Q: What is the target?

A: The receiver domain of a response regulator protein from Maribacter.

Q: Where is the site, given these sequences?

Target: MIQTIAIIDDDDIYRFASKRIINATNRTKNIQTYSNGEKAINFFEENLGHPHNLPDIIFLDLNMPIIDGWQFLDMFKLLKPKINKNIPIYIFSSSINPDDLIASKQIEEVSNYLVKPITEEKFLNIIDNLEIS

Starting minibinder, 73 residues: SLNLTPEQRRDFAKVAQTALLLGKSPEEVLRDFAESDDDSDDGRAAITKLRTLLAAYREDPEFRRELARLLAQ

Predicted complex (target, then binder):
Amino acid sequence: MIQTIAIIDDDDIYRFASKRIINATNRTKNIQTYSNGEKAINFFEENLGHPHNLPDIIFLDLNMPIIDGWQFLDMFKLLKPKINKNIPIYIFSSSINPDDLIASKQIEEVSNYLVKPITEEKFLNIIDNLEIS
Amino acid sequence: SLNLTPEQRRDFAKVAQTALLLGKSPEEVLRDFAESDDDSDDGRAAITKLRTLLAAYREDPEFRRELARLLAQ
Repeated sequence: MIQTIAIIDDDDIYRFASKRIINATNRTKNIQTYSNGEKAINFFEENLGHPHNLPDIIFLDLNMPIIDGWQFLDMFKLLKPKINKNIPIYIFSSSINPDDLIASKQIEEVSNYLVKPITEEKFLNIIDNLEIS
Repeated sequence: SLNLTPEQRRDFAKVAQTALLLGKSPEEVLRDFAESDDDSDDGRAAITKLRTLLAAYREDPEFRRELARLLAQ
């Protein structure tokens, strides 16, 4: 059981689909959604002293206006030392870009690169792997 | 002829990809999503779009053909 998941994705259809699919598993209590990275970073900064309000897993779209996913990762890296829990990040993309895949593997905070929307099977696999490790 | 906005074409494509990944028909996906109880501002906005797409899918054979064409890609 995961307490809080964050979905950061400017695409309203995929964001809604992922939220509905994850909720249907009954494996998470709360889902935070953000239509852009700036809103997510602002919420995280406001809650640095309250780690129970911060997500346990982040699903992140790279391709967003204003603050793209790469810029979010840079800003999150600056916040990470102030956060007293581990928050794995899974990158979402509508298609696999080999250059983005390679770049994502160089980022410590990124656990995997996925095609969106998430499926029940993929989500359960992620949750089961986190519980084992 | 079919009068899809660019946004409606992108939304149909997203429904098509979701249907493919879930192993469901596009109508099953649209119906399931349109029936959501999500009461957030964000959820209500998405549901409104999906209800519009579902209605177009049911009422207009051109929408059904366009979605089938997108699935064949």

A: It centers on the target helix running from D12 to I21, with nearby D11, T33 and the stretch from V115 to T119. Every structure and outcome here is a model's prediction, not a laboratory measurement. Each mutant is compared with the reference, the best design so far.

Q: What do D32R in binder helix 2 and S40F in a loop do?

A: The modelled interface deteriorates sharply, with no reliable pose. D32 forms a salt bridge with target R20, so arginine plausibly brings repulsion, though S40F, near target K19, may contribute.

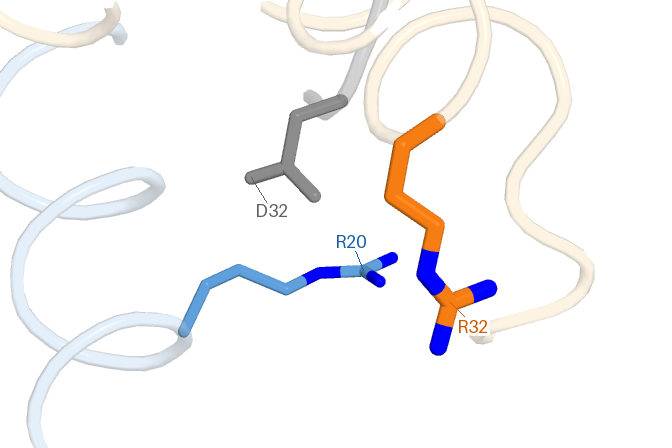
D32R beside target R20, with the old side chain gray, the new one orange and target residues blue. Throughout, dashed lines are the polar contacts of just the one model drawn; some don't hold up in repeat predictions, and the text doesn't count them.

Q: And F33V, in helix 2?

A: It is predicted to diminish binding greatly. F33 rests against target F16, A17 and R20. The mutant cannot be placed confidently, probably because valine is too small to fill that space.

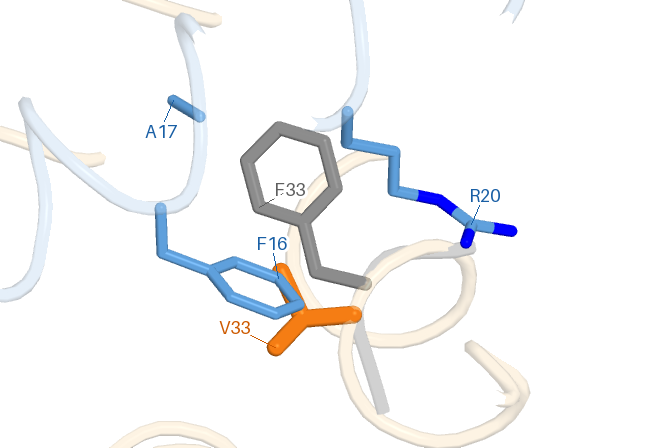
F33V, overlaid on the reference pose, with target F16, A17 and R20.

Q: What about L30E, F33V, D38S and I47R together?

A: They are predicted to be strongly deleterious, leaving the pose uncertain. F33V alone already does that. The set also removes D38's salt bridge with target K19 and replaces I47, next to target F16, with a charged residue.

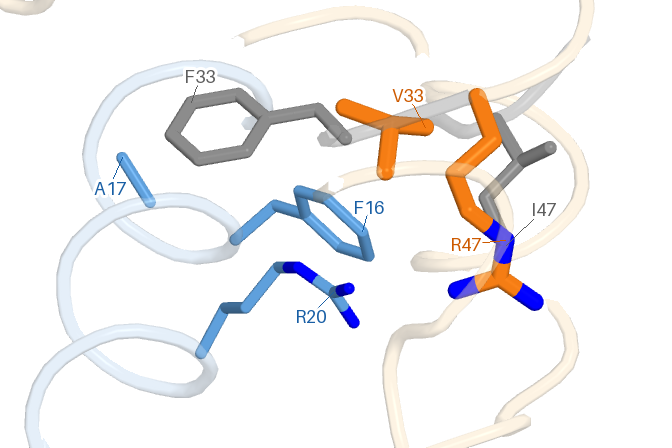
F33V and I47R, overlaid on the reference pose, with target F16, A17 and R20.

Q: How about T18I in helix 1 with G43M in helix 3?

A: The modelled interface improves, and this becomes the reference. I18 keeps threonine's contact with target P117 and adds Y14. Where glycine only grazes target F16, M43 lies against R15, F16, K19 and T33. Both plausibly add hydrophobic packing, but their shares cannot be separated.

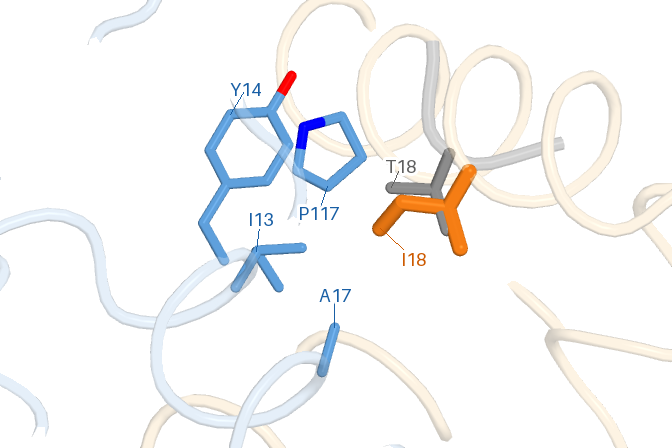
T18I with target I13, Y14, A17 and P117.

Q: What does S36A do, in the loop after helix 2?

A: It is predicted to be deleterious. Serine and alanine both touch target F16, so the contacts leave this unexplained.

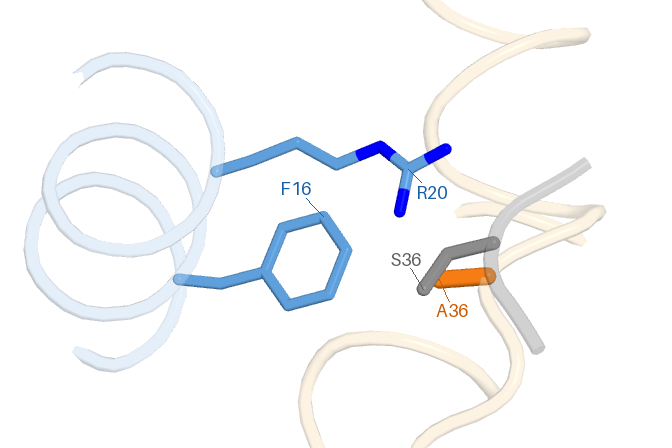
S36A with target F16 and R20.

Q: And D11E, in binder helix 1?

A: The modelled interface deteriorates. Binder D11 sits against target I13, whereas glutamate finds no stable partner. The charge is unchanged, so the extra length may fit poorly.

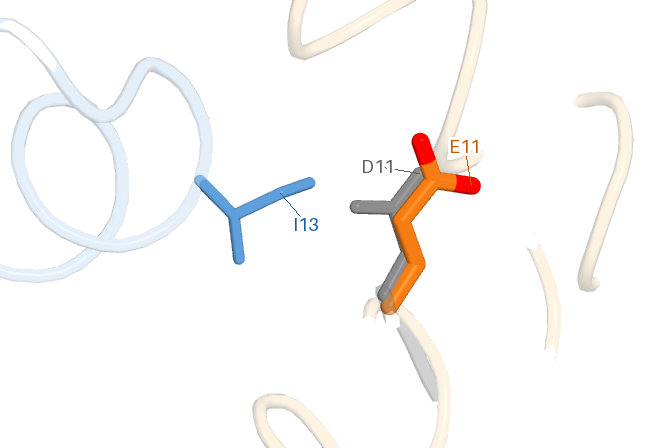
Binder D11E with target I13.

Q: What about Q17L in helix 1 with F33A?

A: The pair is predicted to diminish binding severely. L17 trades a hydrogen bond to target Y14 for contact with P117. A33 retains target F16 but loses A17 and R20. That fits a need for the ring, although Q17L could share the blame.

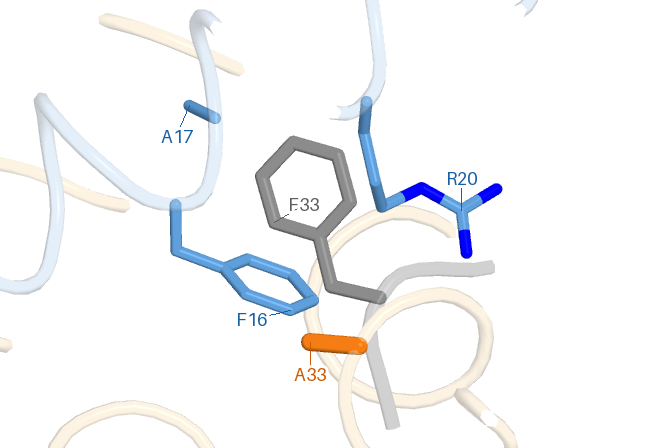
F33A with target F16, A17 and R20.

Q: How do D37E, D38P, M43G and I47R fare?

A: The modelled interface deteriorates greatly. Loop position 37 stays unengaged, and P38 loses the salt bridge to target K19, which binder D39 takes up. G43 gives up methionine's packing, and R47 leaves target F16. Lost hydrophobic contact is a likely cause.

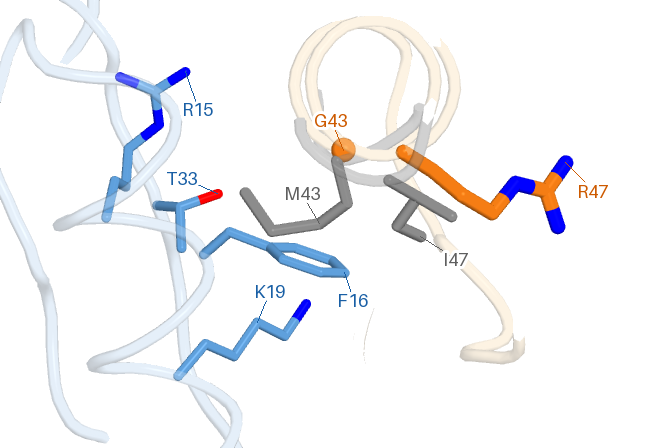
M43G and I47R with target R15, F16, K19 and T33.

Q: And L50I, in helix 3?

A: It is predicted to be neutral and is not kept. Isoleucine loses target I13 but still meets F16, which apparently suffices.

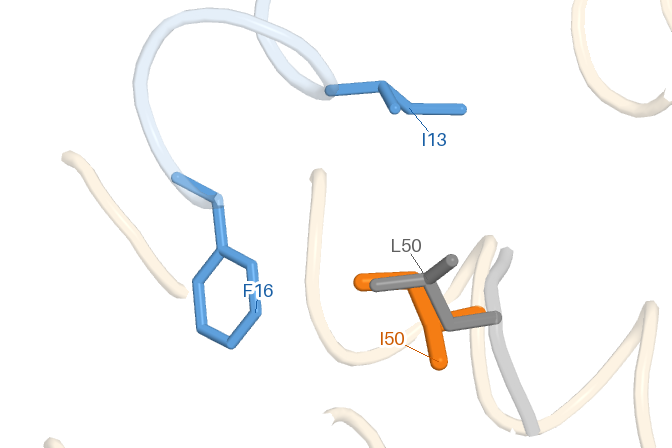
L50I with target I13 and F16.

Q: What happens with M43G and K49F, both in helix 3?

A: They are predicted to be highly deleterious. Glycine again forfeits most of methionine's contacts. F49 still touches target D12 and I13 but cannot form lysine's salt bridge with D12. Either loss could matter.

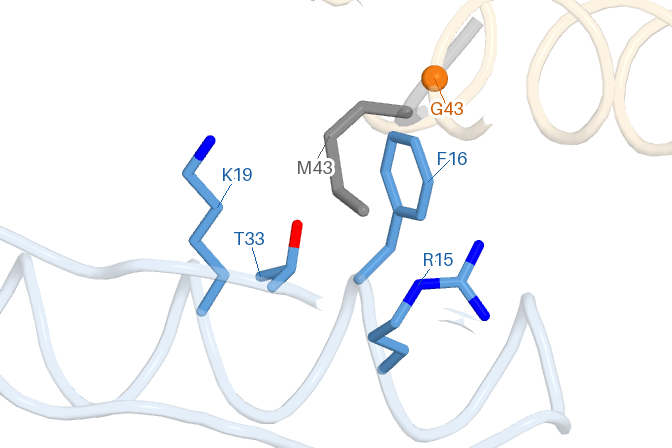
M43G with target R15, F16, K19 and T33.

Q: What about L21R, in helix 1?

A: It is predicted to boost binding and joins the reference. Leucine contacts target P117, while arginine reaches V115 and T119, and binder L22 regains target I21. No new salt bridge appears, so arginine's reach may matter more than its charge.

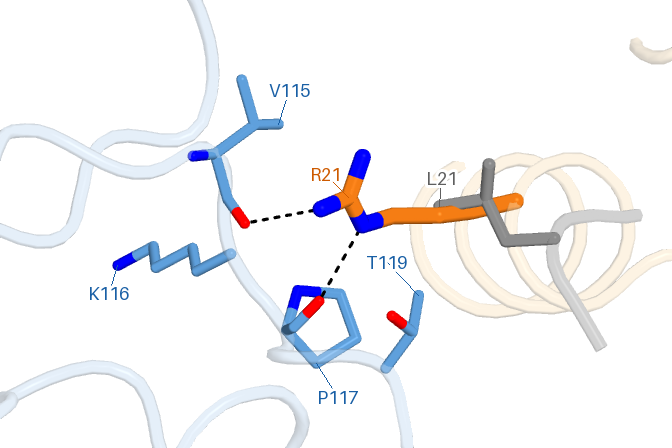
L21R with target V115, K116, P117 and T119.

Q: And F33I with S36T?

A: The modelled interface deteriorates markedly. Both positions still touch target F16, but I33 misses A17 and R20, and the salt bridge from binder D32 to R20 disappears. Hydrophobicity alone seems insufficient at 33, though S36T may contribute.

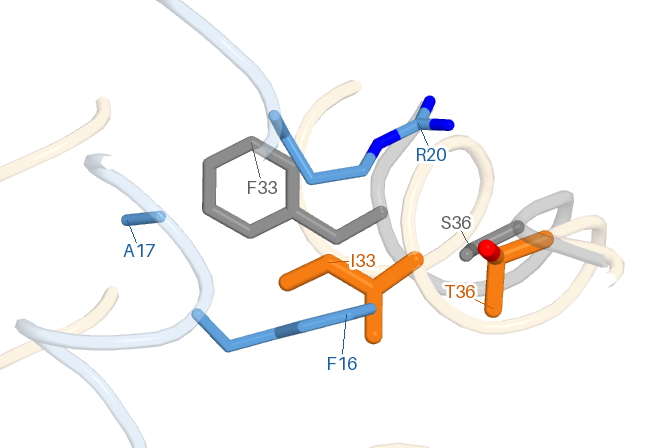
F33I and S36T with target F16, A17 and R20.

Q: How about I47L and L53F, in helix 3?

A: The pair is predicted to be neutral, so the reference stands. Leucine preserves the hydrophobic contact with target F16, and position 53 goes from no lasting contact to merely brushing target I13.

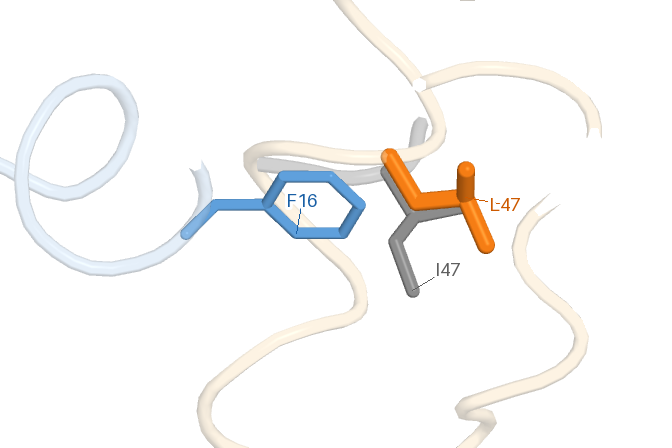
I47L with target F16.

Q: What does Q17H do?

A: The modelled interface is about as good as before, and Q17 stays. Glutamine now only skims target Y14, while histidine rests against it and forms a hydrogen bond. Added contacts need not bring a gain.

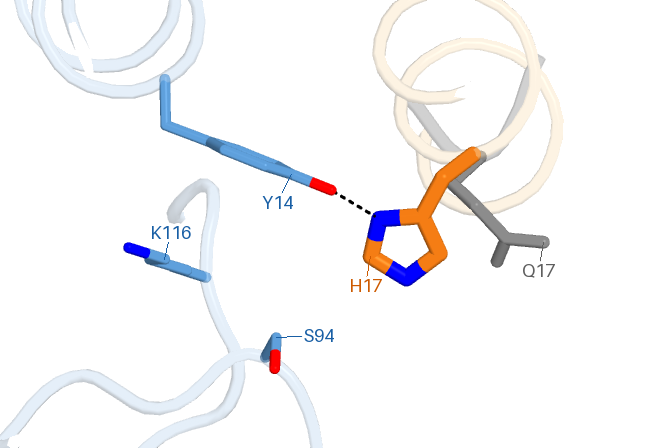
Q17H with target Y14, S94 and K116.

Q: What about F12Q, S36A, L53F and L54Y together?

A: The set is predicted to be beneficial and becomes the reference. A36 touches target R20 as well as F16, and binder L22 gains target T119. Binder positions 12, 53 and 54, in helices 1 and 3, have no consistent target contact before or after, so they may act through the fold. S36A alone is deleterious in an earlier reference, so it cannot simply take the credit.

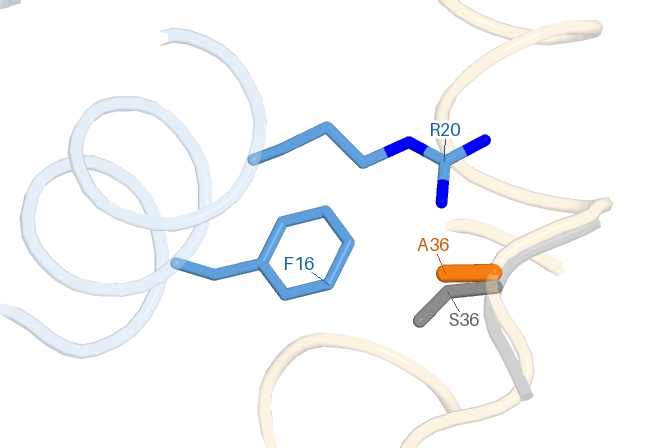
S36A with target F16 and R20.

Q: And A46H, in helix 3?

A: It is predicted to diminish binding drastically, and no dependable pose emerges. A46 nestles against target D12 and F16, where a ring probably has no room.

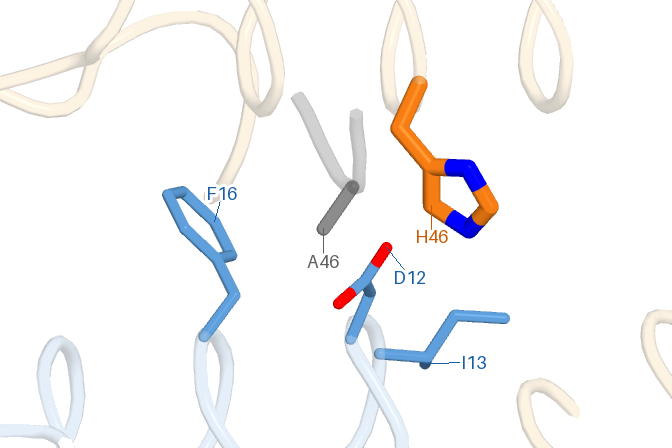
A46H with target D12, I13 and F16.

Q: How do D11Q, R21K, D42E and A46N fare?

A: The modelled interface deteriorates steeply, with no trustworthy pose. In the reference, binder D11 touches target I13 and R21 touches V115, while D42 forms a salt bridge with R15 and a hydrogen bond to T33. Asparagine may crowd position 46, but no single cause is isolated.

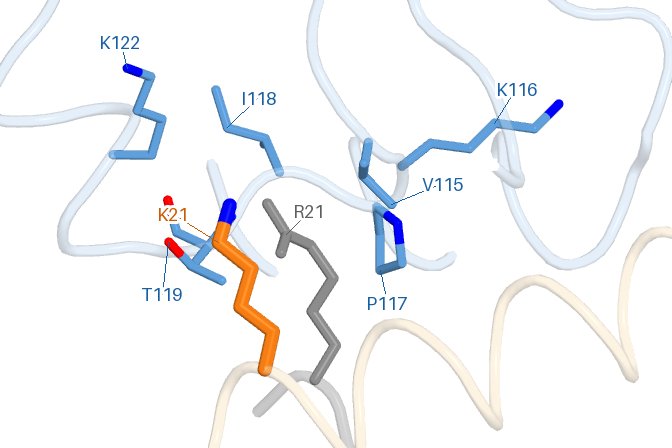
R21K, overlaid on the reference pose, with target V115, K116, P117 and T119.

Q: Which design is best overall?

A: The one carrying F12Q, T18I, L21R, S36A, G43M, L53F and L54Y. Its modelled interface is confident and far better than the starting one.

Its sequence: SLNLTPEQRRDQAKVAQIALRLGKSPEEVLRDFAEADDDSDDMRAAITKLRTFYAAYREDPEFRRELARLLAQ

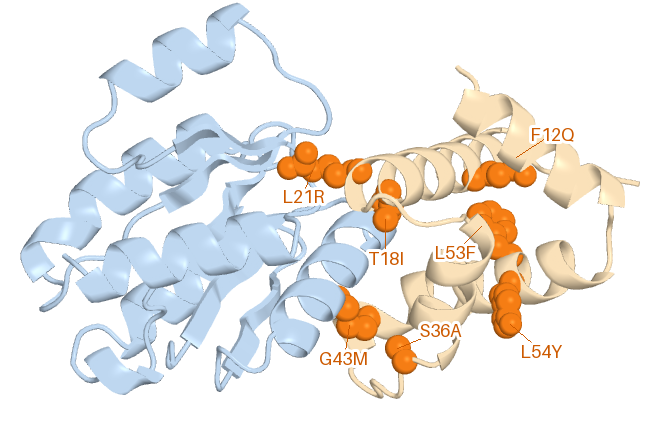
The final complex, with the target pale blue, the binder pale orange and mutated side chains as orange spheres.

Q: What does this target want from a binder?

A: The predictions favor hydrophobic packing around target F16: phenylalanine at binder position 33, methionine at 43, a small alanine at 46, and leucine or isoleucine at 47 and 50. On helix 1, they favor I18 against target Y14 and P117, R21 reaching V115, and aspartate over glutamate at 11.

Complementary charges surround this core. Binder D32, D38 and D42 pair with target R20, K19 and R15, while binder K14 and K49 pair with target D11 and D12, though no pair is tested alone.

The clearest things to avoid are shrinking F33 and putting a bulky residue at 46. Mutants that reverse the charge at 32, return 43 to glycine or put arginine at 47 also have much weaker predicted binding, though always alongside other mutations.